# Tuning a nanobody against a Gimesia tetratricopeptide repeat protein

Target, a tetratricopeptide repeat protein from Gimesia: MPGVEFAARKAVALAGLGKLDEALTVMEPFSDPSKIPHWLYLSRLADVYETGGELERSLECRAQAYEADIGNSALQLSYANALLRMDRDLQRAGQLVEELEQQKLSDQQETILPLVKGLLELNRGNYREAVNQCTEAVNRLKPYVANQAYSRLYADNARAYTAIALAELGEMEEAERLFQSALPRLEALKSKRTIERYQQAVQRSQT

Starting nanobody: EVQLVESGGGLVQAGGSLRLSCVASGITIKNNLMAWYRQPPGNERDWVATIYNGNPSYADSVKGRFTVSRDNAKNTLYLQMNSLEPEDTATYYCWDDANTIWGQGTLVTVSS

Predicted starting complex, target first:
């Protein structure tokens, strides 16, 4: 039996090349809950769908993974982040953040939790608090950005969310500076929703 | 040279307990997704328990009775099996996902 983590990496790569059907075929052997933990299958399937551009199906998989292993902080974090990035179900996202705050988290999870909290506050319209949380996220990520690609991504997302919040607050010069610092990676990773949110925030601020 | 070696199996009465060990050599299992599987006589190999980043998961049939753990200093995976039932009779296998390797198995027989 092939390893699930290797298979998942292969499936994500295939999805990124536009070969979602092939990616799903790679994952199919793991769909039987008698063969691996079902939450693990669902969590990796969510990554495949997300990379393949099937964001609704990805979110469904993350919800199912969370329900399949209640109390799993990695699932709580990924589900909350997905809800918030899609601007969905703020009540559920807030509940997941509260659950995370009651748990013992890994150092990595502690580093990125302010990013998720910042996005929560951004989506709630609490723009000053979103700035505070996302600034904390950038500060916690700073030691890792030179050597870790995911830390660079998270830091750029935190800067973009800060910029969106600042634009909503009317602080346009700083908002534009921060957004421009994050924009190259957002474009390279095709983060269209985040870019569009900033453009909309600027437009609202100018009218 | 890379090996997983299970031990601790045997014959036990229903309601009894056993502790299985899986010693890894030639690889380091720290942070790996490690699992226990079992193969009942005449059946396919089924998932029992997984540990990944310190987070254990269990098949429904063993929740509350079995506990998986890992001692990184000893490079060893454990399965504590309590309240054993005849349906737990199987050959138990250790699995390392990163290296795609099985142990040779250890037989557990639970008699009524």
């Amino acid at each position: 039996m092939p390893g699930v983590e290797f298979a998942a990496r292969k499936a994500v790569a295939l999805a990124g090349l536009g070969k979602l059907d092939e990616a799903l075929t790679v994952m199919e052997p793991f769909s039987d809950p008698s063969k691996i933990p079902h939450w693990l299958y669902l969590s990796r399937l969510a990554d495949v769908y997300e990379t393949g551009g099937e964001l609704e199906r990805s979110l469904e998989c993350r919800a199912q993974a969370y329900e399949a292993d209640i109390g799993n902080s990695a699932l709580q974090l990924s589900y909350a982040n997905a809800l918030l990035r899609m601007d969905r179900d703020l009540q559920r996202a807030g509940q997941l953040v509260e659950e995370l705050e009651q748990q013992k988290l890994s150092d990595q999870q502690e580093t990125i939790l302010p990013l998720v909290k910042g996005l929560l506050e951004l989506n709630r319209g609490n723009y000053r608090e979103a700035v505070n949380q996302c600034t904390e996220a950038v500060n916690r990520l700073k030691p890792y950005v030179a050597n870790q690609a995911y830390s660079r991504l998270y830091a750029d997302n935190a800067r973009a969310y800060t910029a969106i919040a600042l634009a909503e607050l009317g602080e346009m010069e700083e908002a534009e500076r921060l957004f421009q610092s994050a924009l190259p990676r957002l474009e390279a990773l095709k983060s269209k929703r985040t870019i569009e949110r900033y453009q909309q925030a600027v437009q609202r601020s100018q009218t | 040279e890379v090996q997983l070696v299970e031990s601790g199996g045997g014959l036990v009465q229903a309601g009894g307990s056993l502790r299985l060990s899986c010693v890894a050599s030639g690889i380091t299992i720290k942070n790996n997704l490690m699992a226990w599987y079992r193969q009942p006589p005449g059946n396919e190999r089924d998932w029992v328990a997984t540990i990944y980043n310190g987070n254990p998961s269990y098949a429904d049939s063993v929740k509350g009775r079995f506990t998986v753990s890992r001692d990184n200093a000893k490079n060893t995976l454990y399965l504590q099996m309590n309240s054993l039932e005849p349906e737990d009779t199987a050959t138990y296998y250790c699995w390392d996902d990163a290296n795609t390797i099985w142990g040779q198995g250890t037989l557990v027989t639970v008699s009524s």

The site includes the target's N-terminus, where Pro2 and Gly3 lead into a helix at Val4, and the loop from Pro33 to Pro37 that precedes the helix bearing Trp39. The binder's framework holds this loop: its Glu44 and Asp46 form salt bridges with target Lys35, and its Trp47 lies along the loop. Of the binder's variable loops, CDR2 meets target Glu5, Pro37 and Trp39, while CDR3 faces the N-terminus.

All structures and binding effects here come from computation, not from measurement. Residues are numbered sequentially along each chain, not by an antibody scheme. Each design makes one edit to the best binder so far, called the template.

## Design 1: Asp97 to Thr

Problem: What happens when Asp97 in CDR3 becomes a neutral, branched Thr?

Solution: Predicted binding is greatly reduced. Asp97 rests against target Gly3 and hydrogen-bonds to the backbone of Val4 and Glu5, whereas the Thr variant cannot be placed reliably. The first turn of a helix exposes backbone NH groups, which probably favor a negative carboxylate.

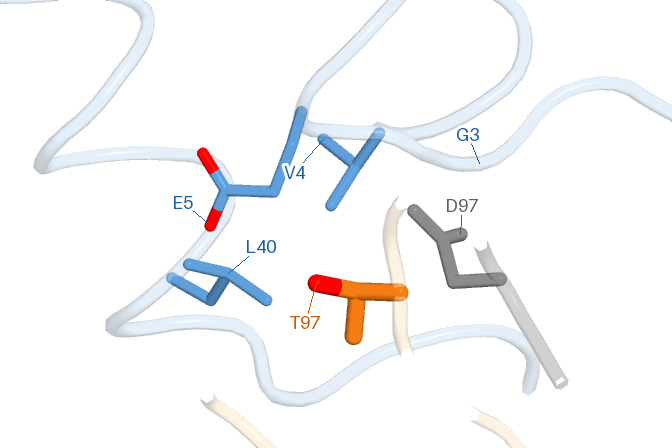
Binder Asp97 (gray) to Thr (orange), with target Gly3, Val4, Glu5 and Leu40 in blue. Each close-up shows one of several predicted models, with close polar atoms joined by dashes; the text goes by what most predictions agree on, which may be fewer bonds.

## Design 2: Thr100 to Glu

Problem: How does a longer, acidic Glu fare in place of Thr100 in CDR3?

Solution: The modelled interface improves, and Glu100 joins the template. Thr only grazes target Gly3, but Glu lies against Pro2 and Gly3 and hydrogen-bonds to the Gly3 backbone. This added hold seems to outweigh the loss of packing between binder Tyr37 and target Lys35.

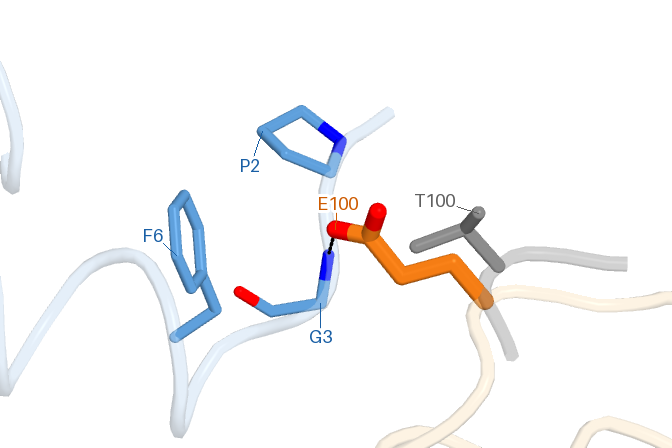
Thr100 to Glu, with target Pro2, Gly3 and Phe6.

## Design 3: Glu100 to Ser

Problem: What follows from changing Glu100 to a small, polar Ser?

Solution: The design is inferior by the score. Ser keeps the hydrogen bond to the backbone of target Gly3 but gives up the packing against Pro2 and Gly3, which suggests that the bond is only part of what Glu contributes.

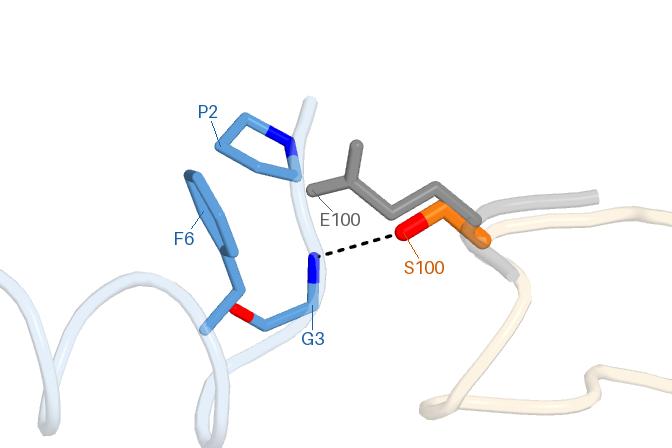
Glu100 to Ser, with target Pro2, Gly3 and Phe6.

## Design 4: Ser57 to Trp

Problem: In CDR2, what does an aromatic Trp do in place of Ser57?

Solution: The edit is predicted to be severely damaging. Ser57 sits against target Pro37 and hydrogen-bonds to Trp39. With Trp, no trustworthy complex emerges, perhaps because its large ring has no room there.

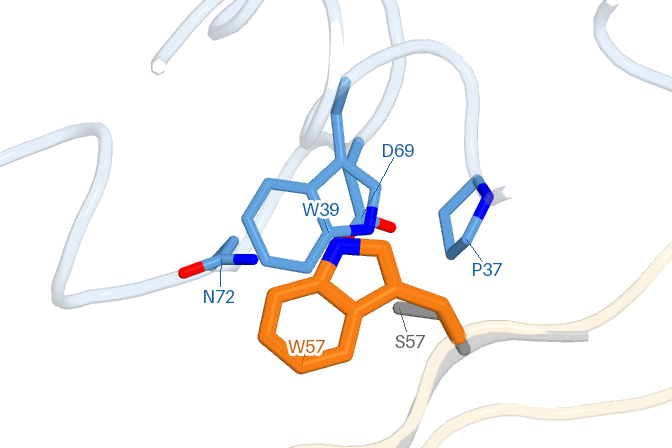
Ser57 to Trp, laid onto the template's pose, with target Pro37, Trp39, Asp69 and Asn72.

## Design 5: Glu100 to Asp

Problem: Glu100 to Asp keeps the charge on a shorter side chain. What is the effect?

Solution: The modelled interface deteriorates sharply. Glu contacts target Pro2 and bonds to the Gly3 backbone, while the Asp variant finds no dependable position. Charge alone appears insufficient, and the carboxylate may need Glu's reach.

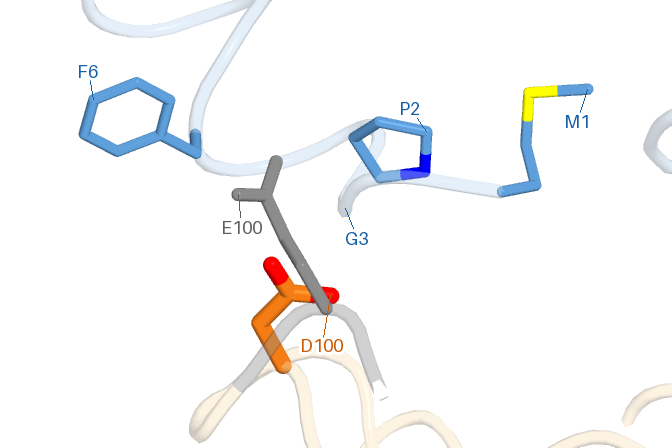
Glu100 to Asp, with target Met1, Pro2, Gly3 and Phe6.

## Design 6: Trp95 to Asn

Problem: What if Trp95 in CDR3 becomes a smaller, polar Asn?

Solution: This is computed to be highly unfavorable. Trp95 only brushes target Met1, Pro2 and Gly3, yet with Asn the binder's placement becomes uncertain. Such light contacts do not explain so large a loss.

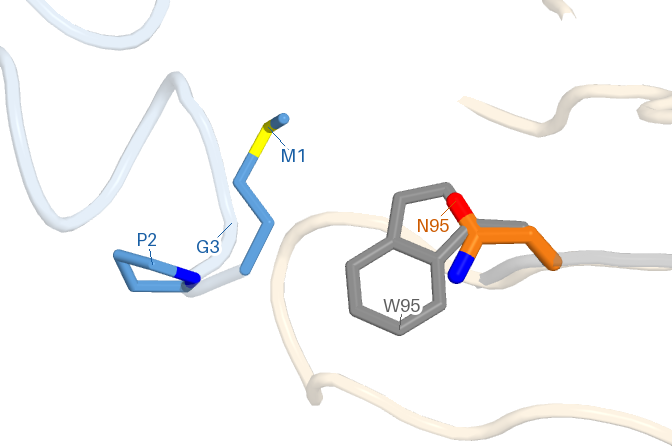
Trp95 to Asn, laid onto the template's pose, with target Met1, Pro2 and Gly3.

## Design 7: Glu100 to Gln

Problem: How does Glu100 compare with Gln, a neutral amide of the same length?

Solution: Gln is far inferior by the score. It merely skims target Pro2, Gly3 and Glu5, without the backbone bond. Binder Asp97 also loses its contacts with target Gly3 and Val4, and binder Ser57 leaves target Pro37.

Binder Tyr37 and Trp95 now press on target Pro2, and Ser57 bonds to target Asp69, but these gains do not compensate. Glu's carboxylate may help keep its neighbors seated.

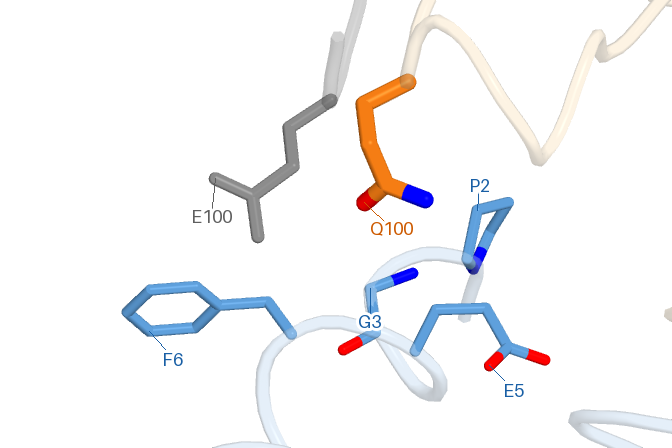
Glu100 to Gln, with target Pro2, Gly3, Glu5 and Phe6.

## Design 8: Asp97 to Ser

Problem: What results when Asp97 becomes Ser, with its compact hydroxyl?

Solution: Predicted binding is strongly reduced. Asp's bonds to the backbone of target Val4 and Glu5 give way to a complex too uncertain to interpret. As with Thr, a hydroxyl seems a poor substitute for the carboxylate.

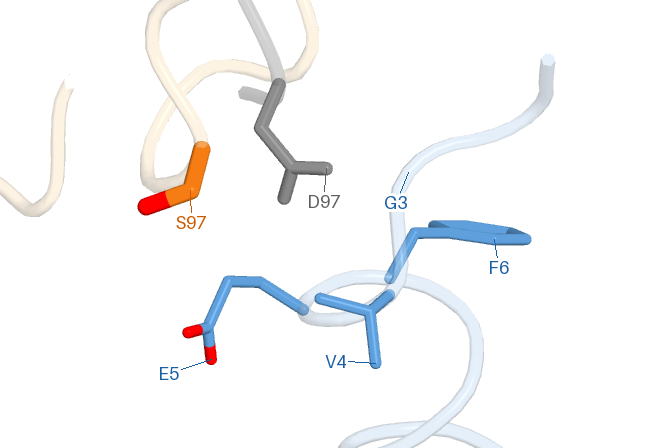
Asp97 to Ser, with target Gly3, Val4, Glu5 and Phe6.

## Design 9: Asp97 to Asn

Problem: Asp97 to Asn preserves the shape and removes the charge. How does it fare?

Solution: The modelled interface deteriorates greatly. Asn touches and hydrogen-bonds to target Glu5, but Asp's bonds to the Val4 and Glu5 backbone disappear and the binder shifts. Its Glu100 lets go of target Gly3, and its Ser57 trades packing against target Pro37 for a bond to Asp69. The negative charge probably anchors CDR3 at the start of the helix.

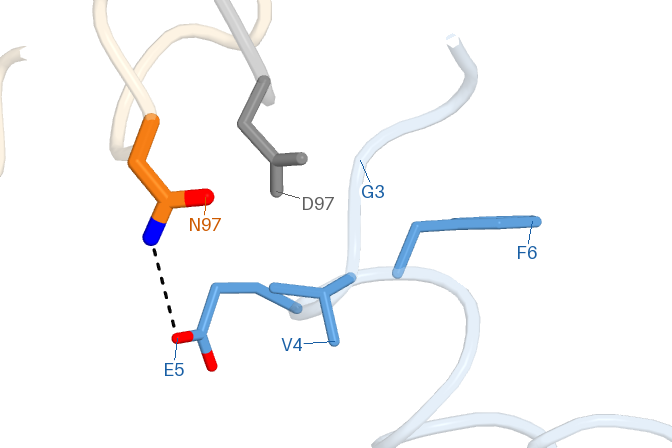
Asp97 to Asn, with target Gly3, Val4, Glu5 and Phe6.

## Design 10: Trp95 to Val

Problem: What does a small, hydrophobic Val do in place of Trp95?

Solution: It is predicted to be very damaging. Like Asn, Val leaves the binder without a credible placement, although Trp scarcely meets target Met1, Pro2 and Gly3. The ring may instead support the shape of CDR3, which these contacts cannot show.

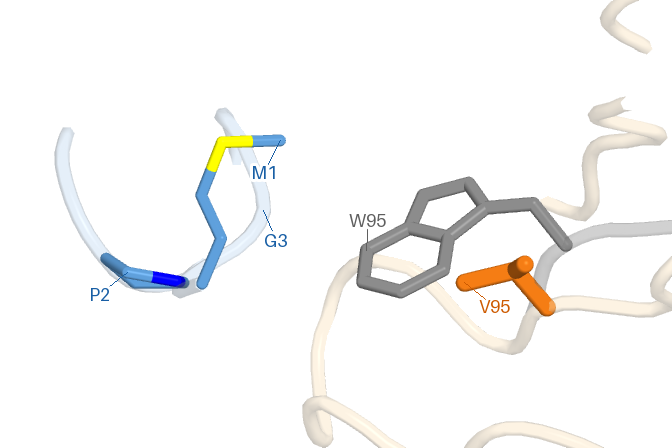
Trp95 to Val, with target Met1, Pro2 and Gly3.

## Design 11: Asp97 to Gly

Problem: How does CDR3 respond when Asp97 becomes a flexible Gly?

Solution: The edit is computed to be strongly unfavorable. Gly has no side chain to accept hydrogen bonds from the backbone of target Val4 and Glu5, and no reliable pose results. Added loop flexibility could contribute as well.

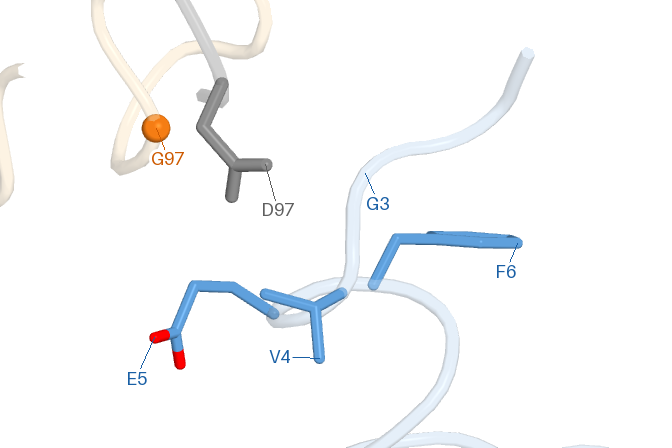
Asp97 to Gly, with target Gly3, Val4, Glu5 and Phe6.

## Design 12: Glu100 to Val

Problem: What comes of replacing Glu100 with a nonpolar Val?

Solution: Predicted binding is reduced. Val makes only glancing contact with target Met1 and Gly3, and its side chain cannot reproduce Glu's hydrogen bond. Binder Tyr37 regains its packing against target Lys35, while binder Ser57 loses target Pro37.

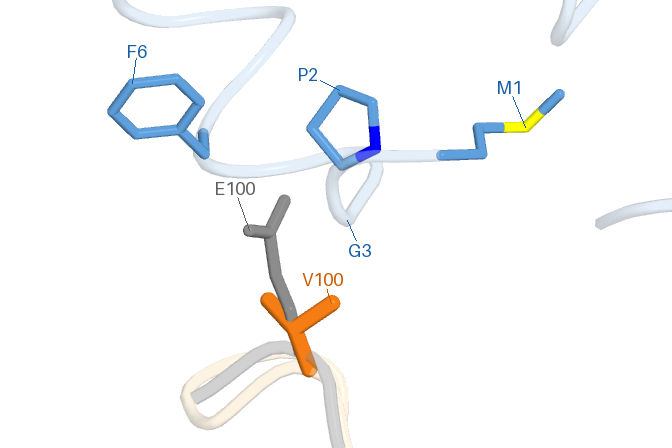
Glu100 to Val, with target Met1, Pro2, Gly3 and Phe6.

## Design 13: Ser57 to Thr

Problem: Ser57 to Thr keeps the hydroxyl and adds a methyl group. What changes?

Solution: The design is inferior by the score. Thr retains the hydrogen bond to target Trp39, leans on that residue and adds a bond to Asp69, but loses Ser's contact with Pro37. The methyl may disturb a close fit, so an extra hydrogen bond is no guarantee of a gain.

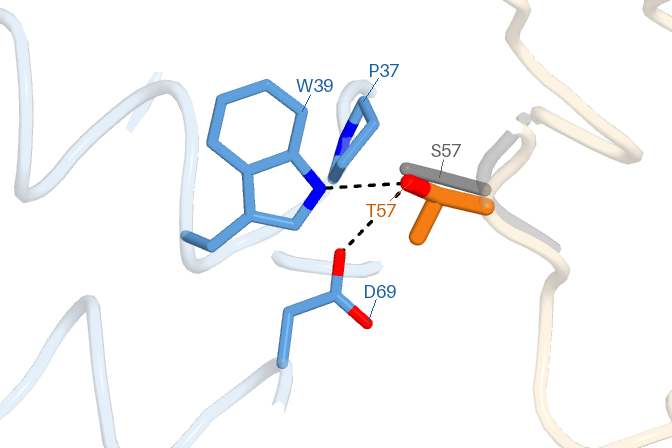
Ser57 to Thr, with target Pro37, Trp39 and Asp69.

## Design 14: Asn53 to Asp

Problem: What happens when Asn53 in CDR2 becomes a negatively charged Asp?

Solution: Predicted binding is improved, and Asp53 joins Glu100 in the template. Asn has no consistent partner, whereas Asp hydrogen-bonds to target Ser106 and Gln109 and rests against Gln109.

Nearby, binder Tyr52 gains packing against target Trp39 and a bond to Arg44, and binder Asn55 bonds to the backbone of target Ser73. As a stronger hydrogen-bond acceptor, the carboxylate plausibly draws CDR2 onto this surface.

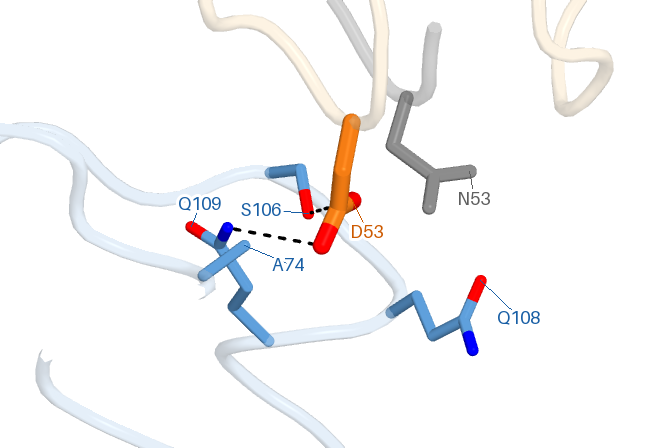
Asn53 to Asp, with target Ala74, Ser106, Gln108 and Gln109.

## Design 15: Ser57 to Gly

Problem: On the new template, what is the effect of changing Ser57 to Gly?

Solution: The modelled interface deteriorates severely. Ser now nestles against target Pro37 and Trp39 and bonds to the latter, while Gly makes no lasting contact. Taken with Trp and Thr, this suggests a need for a small, unbranched side chain with a hydroxyl.

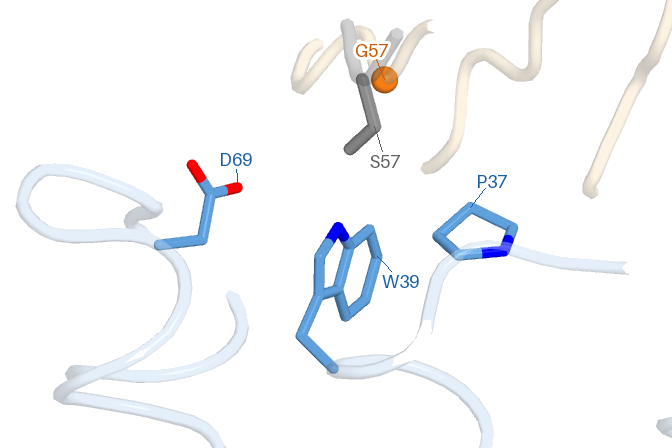
Ser57 to Gly, with target Pro37, Trp39 and Asp69.

## Design 16: Asp97 to Glu

Problem: Asp97 to Glu carries the same charge further out. How does it compare?

Solution: It is computed to be very unfavorable. Glu still lies against target Gly3 and Glu5 and bonds to the Glu5 backbone, but the Val4 bond is gone. Packing is also lost between binder Ser57 and target Pro37, and between binder Glu100 and target Gly3. Length therefore seems to matter alongside charge.

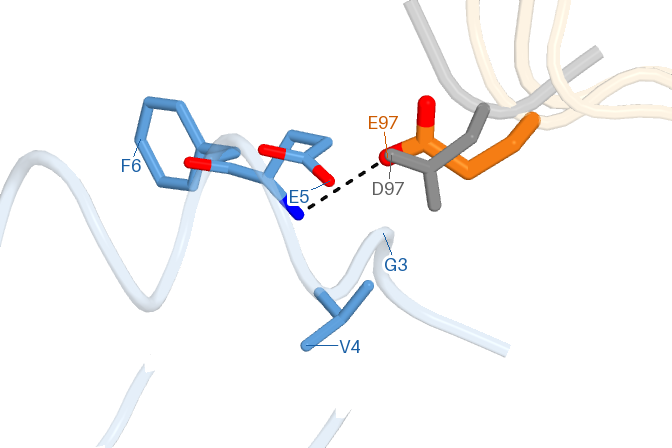
Asp97 to Glu, with target Gly3, Val4, Glu5 and Phe6.

## Design 17: Asp53 to Ser

Problem: What if Asp53 becomes a smaller, neutral Ser?

Solution: Predicted binding is reduced, so Asp53 stays. Ser sustains neither bond to target Ser106 or Gln109, and binder Tyr52 loses its packing against target Trp39. Since Asn also fails to engage, the carboxylate is likely what counts.

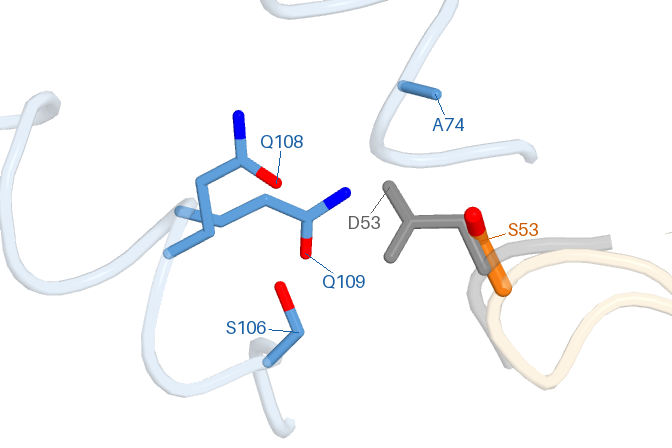
Asp53 to Ser, with target Ala74, Ser106, Gln108 and Gln109.

## What this target wants from a binder

The best design overall: EVQLVESGGGLVQAGGSLRLSCVASGITIKNNLMAWYRQPPGNERDWVATIYDGNPSYADSVKGRFTVSRDNAKNTLYLQMNSLEPEDTATYYCWDDANEIWGQGTLVTVSS

It carries Thr100 to Glu and Asn53 to Asp and is far superior to the starting nanobody by the score, although confidence in its modelled interface is only moderate.

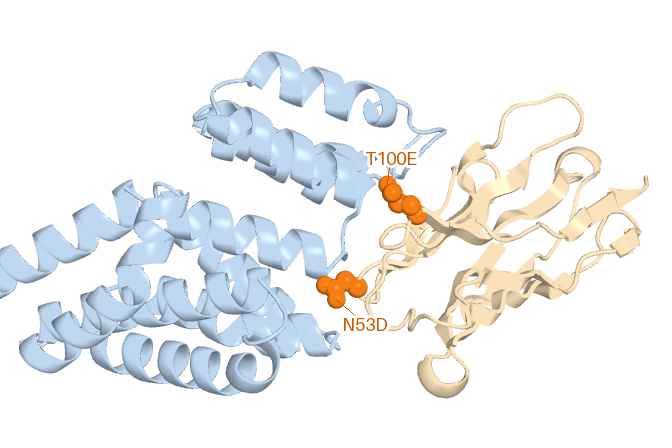
The whole final complex, with the target pale blue, the binder pale orange and the changed side chains, binder Asp53 and Glu100, as orange spheres.

At the target's N-terminus, the predictions favor two CDR3 acids of specific lengths. Binder Asp97 bonds to the backbone of target Val4 and Glu5, despite the like charge of Glu5 nearby, and the longer binder Glu100 reaches the backbone of target Gly3. They also favor a bulky Trp at binder position 95, for reasons its contacts leave open.

In CDR2, they favor a small hydroxyl at Ser57, against target Pro37 and Trp39, and a carboxylate at Asp53, facing target Ser106 and Gln109. Binder Tyr52 and Asn55 extend this patch, while framework Tyr37, Glu44, Arg45 and Trp47 hold the loop around target Lys35, though no edit tests these supporting residues.

The predictions argue against neutralizing binder positions 53, 97 or 100, exchanging Asp and Glu at 97 or 100, shrinking Trp95, and making Ser57 either larger or smaller.